# Designing a nanobody against an HTH dtxR-type protein

The target is an HTH dtxR-type domain-containing protein from Hornefia.

Target sequence: MKLTSSHLKYLLAIYEIAKETPEVSSSGIARKLSVSKPSVSTMLVSLQERGFLVKERYGKVHLTDSGYQIARRISENVDTLVDNLPKTGLALTSGEIHAIACIVATEMPDKNFTSV

Starting nanobody, numbered sequentially rather than by an antibody scheme: QVQLQESGGGLVQAGGSLRLSCAASGRTFRVYNMGWFRQAPGKEREFVATINWNGSSTYYTDSVKGRFTISRDNAKNTVYLQMNSLKPDDTAVYYCAALPVFYGPFDSEEDYEYWGQGTQVTVSS

All structures and binding effects here are predicted from computer models, not measured.

## CDR3 and CDR1 along the target's surface

If we make Y103N, do we lose affinity?

Prediction: No, we gain it. In CDR3, the tyrosine only rests against target G95. Asparagine keeps that contact and hydrogen-bonds to the glycine's backbone, which plausibly suits a small polar side chain. This design becomes the incumbent, the best so far and the base for the next trial.

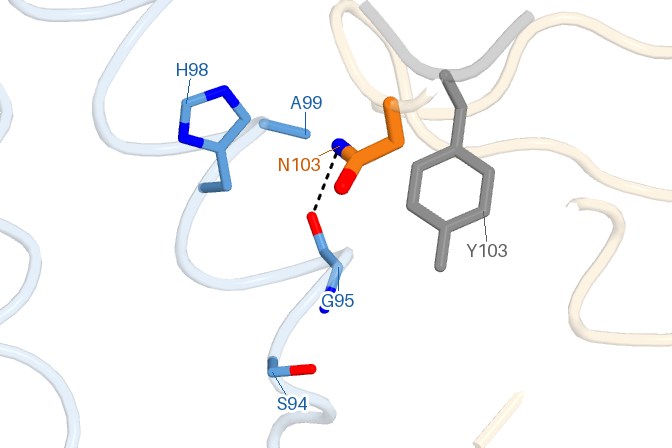
Y103N near target G95 and A99, with the old side chain gray, the new one orange and target residues blue. The close-ups each come from a single predicted structure, whose polar contacts are dashed; the text counts only contacts that most of the models share.

Could V31W give the binder a tighter hold on the target?

Prediction: No, a looser hold. This CDR1 valine lies against target A99 and I103. Tryptophan keeps I103 but trades A99 for I100, and may be too bulky for this hydrophobic patch. The incumbent stays.

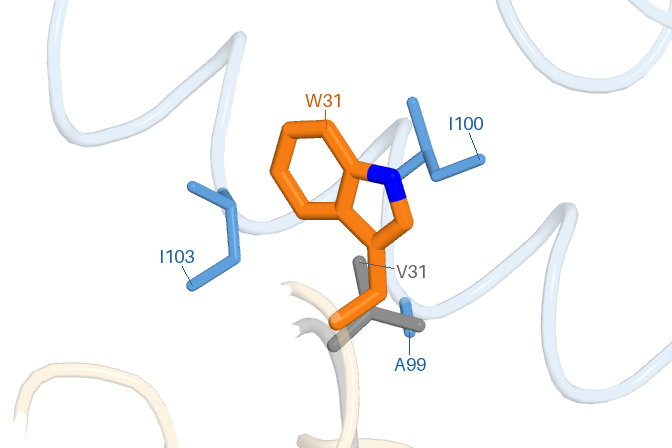
V31W with target A99, I100 and I103.

What's the effect of F106N on binding?

Prediction: Strongly negative. The CDR3 phenylalanine packs against target R31 and S34, and its backbone hydrogen-bonds to that of R31. With asparagine, no reliable binding pose emerges, suggesting that the ring's broad surface matters. Phenylalanine is kept.

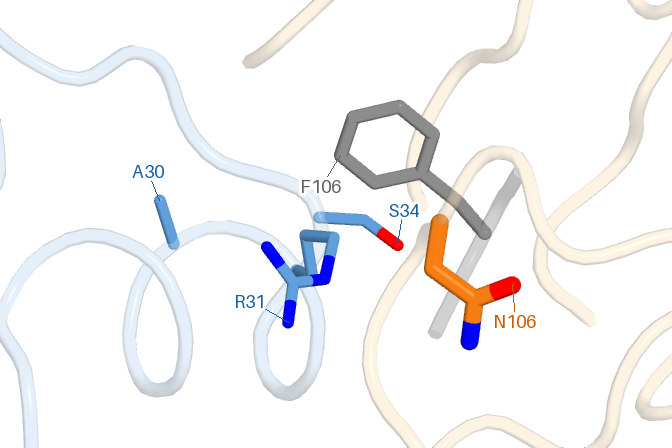
F106N laid onto the earlier design's pose, by target A30, R31 and S34.

Is N33V expected to increase affinity?

Prediction: No; a large decrease is expected. The CDR1 asparagine hydrogen-bonds to target S34, which valine's side chain cannot do. That loss may be why the variant has no convincing placement on the target. The incumbent stands.

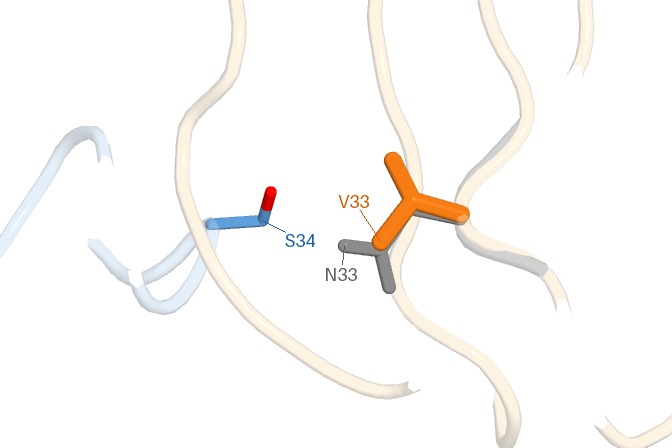
N33V overlaid on the earlier design's pose, beside target S34.

With P100L, is binding tightened or loosened?

Prediction: Tightened, by the look of it. The CDR3 proline touches target G95, while leucine also reaches E96 and A99, probably burying more of that helix. Contacts shift elsewhere too: binder Y59 gains target V35 and a hydrogen bond to the S36 backbone, while binder F102 loses L12 and its backbone bond to K32. Binder N103's bond to G95 also goes, so it is apparently dispensable. P100L joins the incumbent.

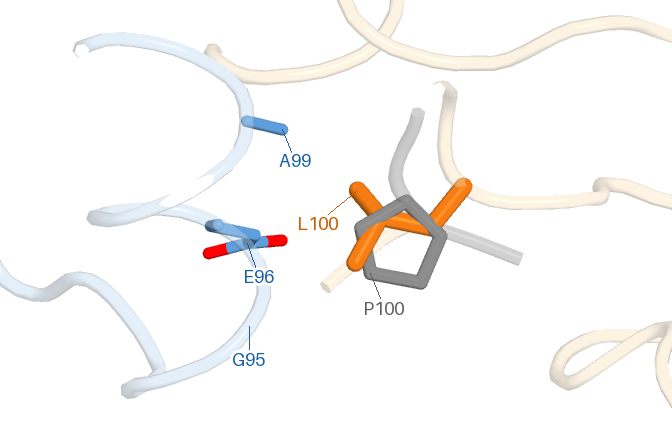
P100L with target G95, E96 and A99.

With V31I, does the binder become less sticky toward the target?

Prediction: No, about equally sticky. Valine now touches just target I103. Isoleucine adds E96 and I100, while binder Q1 loses contact with target T93. Touching more of this helix brings no evident benefit, and valine remains.

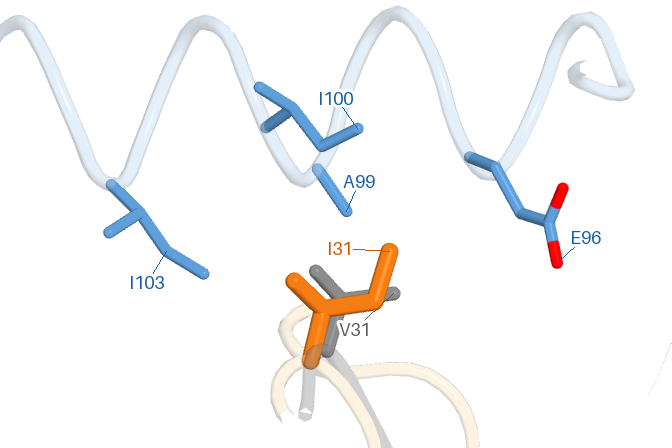
V31I among target E96, A99, I100 and I103.

## CDR3 and CDR2 around target R31 to S39

If we make F106Y, do we lose affinity?

Prediction: No, we gain it. Both rings lie against target S34 and V35, and the added hydroxyl shows no new hydrogen bond, so the contacts leave the gain unexplained. F106Y is carried forward.

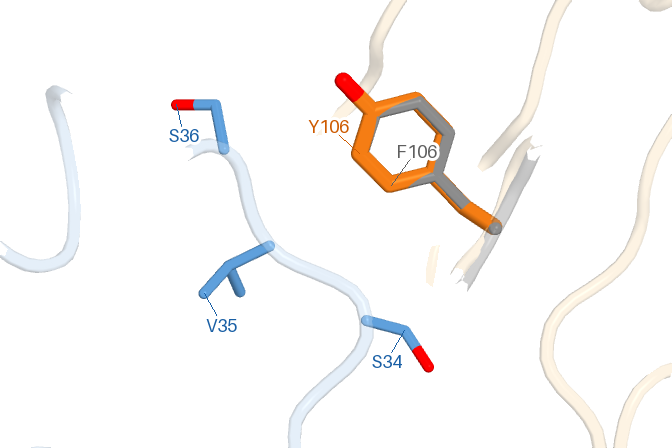
F106Y against target S34, V35 and S36.

Could G104A give the binder a tighter hold?

Prediction: No, a much looser hold. The backbone of this CDR3 residue hydrogen-bonds to target S34 with either glycine or alanine, so that contact does not explain the drop. Perhaps even a methyl group crowds the site, or the loop needs a bend that glycine makes most easily. Glycine stays.

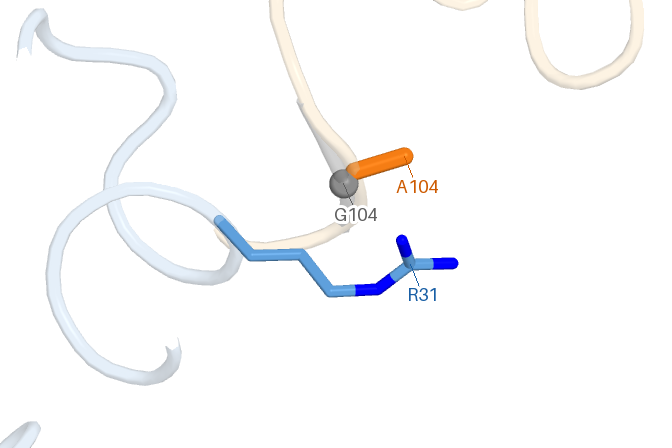
G104A next to target R31.

What does G104E do to binding?

Prediction: The effect is strongly negative. Glutamate could in principle pair with nearby target R31, yet where glycine bonds to target S34, this variant finds no dependable pose. That again suggests a side chain is unwelcome. The incumbent is unchanged.

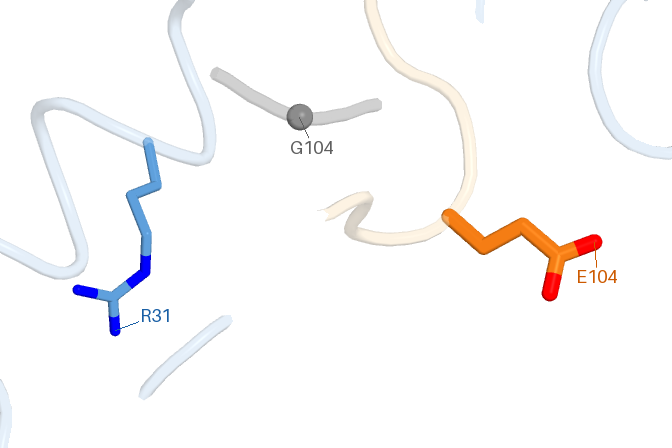
G104E placed on the earlier design's pose, near target R31.

Is Y59Q expected to increase affinity?

Prediction: No; a large decrease is expected. The CDR2 tyrosine covers target V35 and S36 and hydrogen-bonds to S39 and the S36 backbone. Glutamine only grazes S36, and binder Y32 stops packing against target E96. Tyrosine's combination of a flat ring and a polar tip seems to suit this stretch, and it is retained.

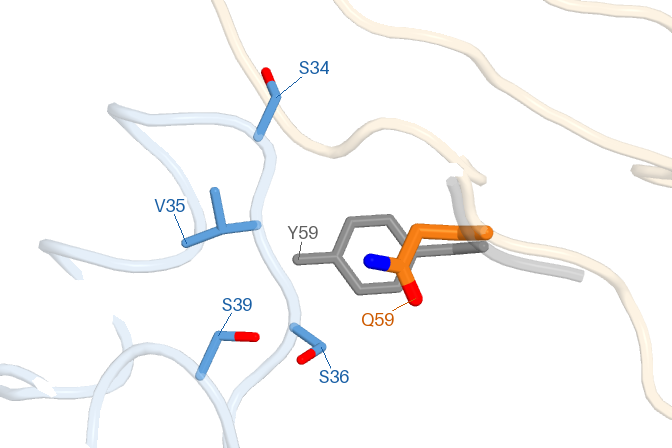
Y59Q with target S34, V35, S36 and S39.

With P105S, is binding tightened or loosened?

Prediction: Tightened, it seems. The CDR3 proline presses against target R31, whereas serine scarcely reaches it, and binder D111 now forms a salt bridge with that arginine. Removing the proline ring may free the loop or the arginine to make this charge pair. P105S enters the incumbent.

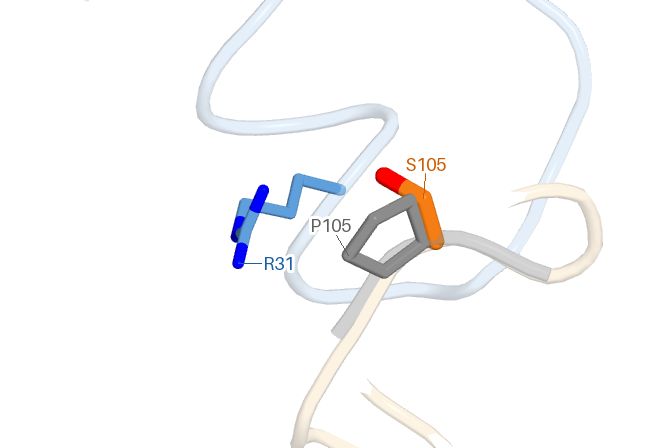
P105S beside target R31.

Does G104R make the binder less sticky?

Prediction: Yes, far less sticky. Arginine preserves glycine's backbone bonds to target R31 and S34, and binders' neighbouring residues shift: N103 gains hydrogen bonds to target R31 and K32, and Y59 to target S39. However, binder N33 loses its bond to target S34, while binder V101 and F102 lose target I103 and K9, respectively. Making room for a side chain probably disturbs the surrounding fit. Glycine is kept.

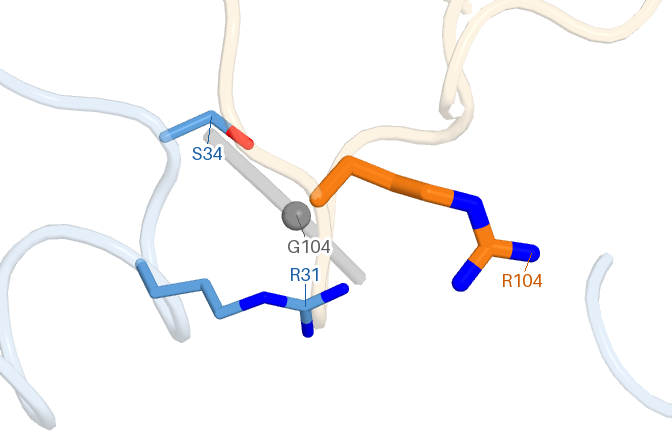
G104R with target R31 and S34.

## The CDR loops at both sides of the site

If we make W53R, do we lose affinity?

Prediction: Yes, affinity falls sharply. The CDR2 tryptophan rests on target I103 and E107. Arginine might seem a natural partner for the glutamate, but no credible complex results. The ring's nonpolar cover likely matters more than a possible charge pair. The incumbent stays.

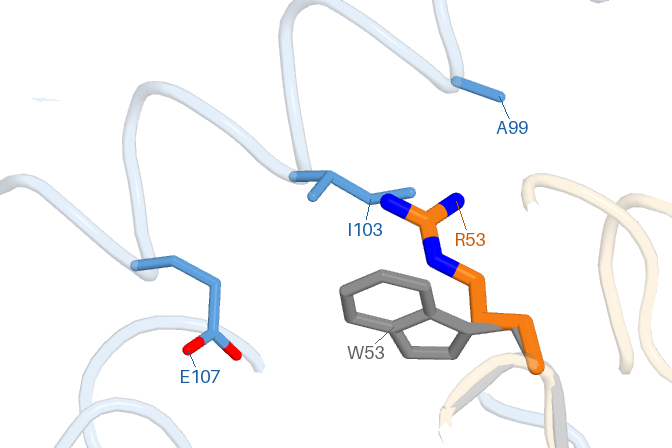
W53R laid onto the earlier design's pose, by target A99, I103 and E107.

Could Y106F give the binder a tighter hold?

Prediction: No, the hold stays similar. Either ring contacts target S34, V35 and S36, and with phenylalanine, binder Y59 regains its bond to target S39. This reversal tempers the earlier gain from F106Y: the ring appears important, the hydroxyl much less clearly so. Tyrosine remains.

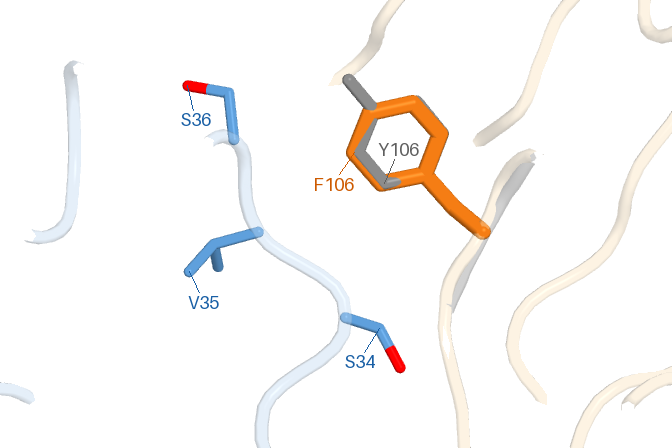
Y106F against target S34, V35 and S36.

What's the effect of V31M on binding?

Prediction: Negative. Methionine adds target I100 to valine's contact with I103, but binder W53 loses target E107. Taken with the tryptophan and isoleucine trials, this suggests that compact, branched side chains fit best here. Valine stays.

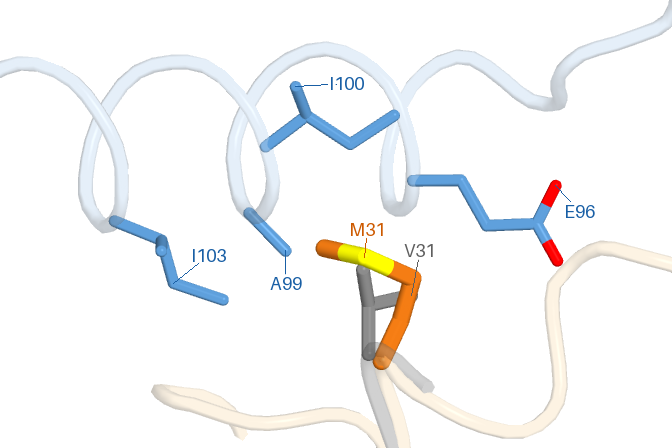
V31M among target E96, A99, I100 and I103.

Is G104D expected to increase affinity?

Prediction: No; a large decrease is expected. Glycine's backbone bonds to target R31 and S34, whereas the aspartate variant cannot be placed with confidence. Neutral, positive and negative replacements all fare badly, pointing to space or backbone shape rather than charge. The incumbent stands.

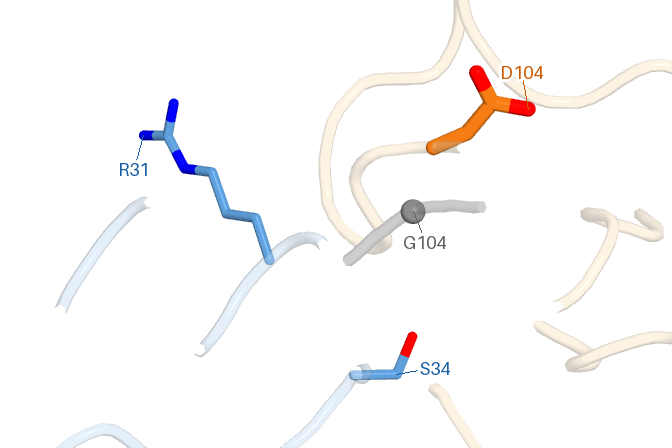
G104D overlaid on the earlier design's pose, near target R31 and S34.

With D111I, is binding tightened or loosened?

Prediction: Greatly loosened, by the look of it. The CDR3 aspartate forms the salt bridge with target R31. Uncharged isoleucine cannot, and no trustworthy pose is found, consistent with that pair helping to secure the loop. Aspartate is retained.

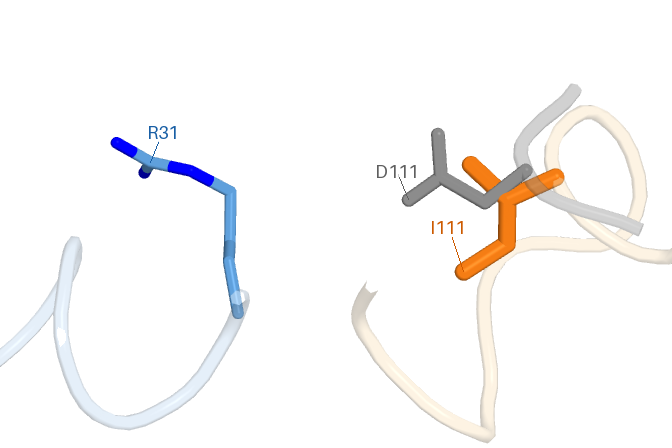
D111I placed on the earlier design's pose, beside target R31.

## What this target wants from a binder

The best design carries P100L/Y103N/P105S/F106Y. It is predicted to bind far better than the start, with a confidently modelled interface.

Final sequence: QVQLQESGGGLVQAGGSLRLSCAASGRTFRVYNMGWFRQAPGKEREFVATINWNGSSTYYTDSVKGRFTISRDNAKNTVYLQMNSLKPDDTAVYYCAALLVFNGSYDSEEDYEYWGQGTQVTVSS

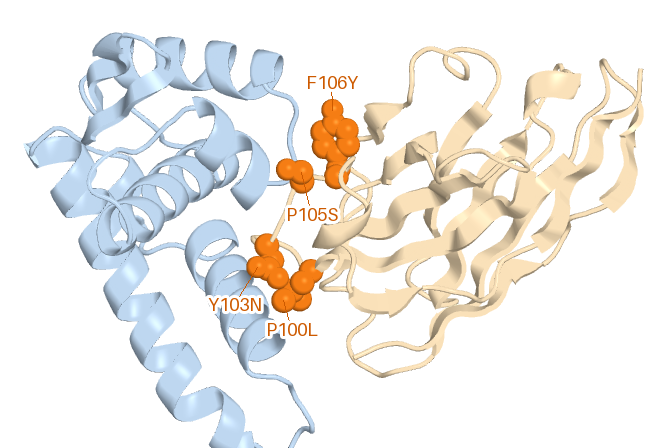
The final complex, target pale blue and binder pale orange, with side chains that differ from the start as orange spheres.

Along the target helix from G95 to E107, the predictions favor fitted hydrophobic cover: leucine at binder 100, tryptophan at 53, and valine or isoleucine at 31, with asparagine preferred to tyrosine at 103. Other binder contacts persist but go untested: T28 and Y32 hydrogen-bond to target E96, V101 lies on target A99 and I103, and F102 meets target K9, L33 and C102.

Along target R31 to S39, they favor polar contacts flanked by aromatic rings. That means glycine at binder 104 for a close backbone approach, asparagine at 33 to bond with target S34, tyrosine at 59, and tyrosine or phenylalanine at 106. Target R31 is best met by aspartate at binder 111, with serine rather than proline at 105.

The predictions argue against giving binder 104 a side chain, putting long or bulky residues at 31, swapping the rings at 53, 59 or 106 for non-aromatic polar groups, and making 33 or 111 hydrophobic.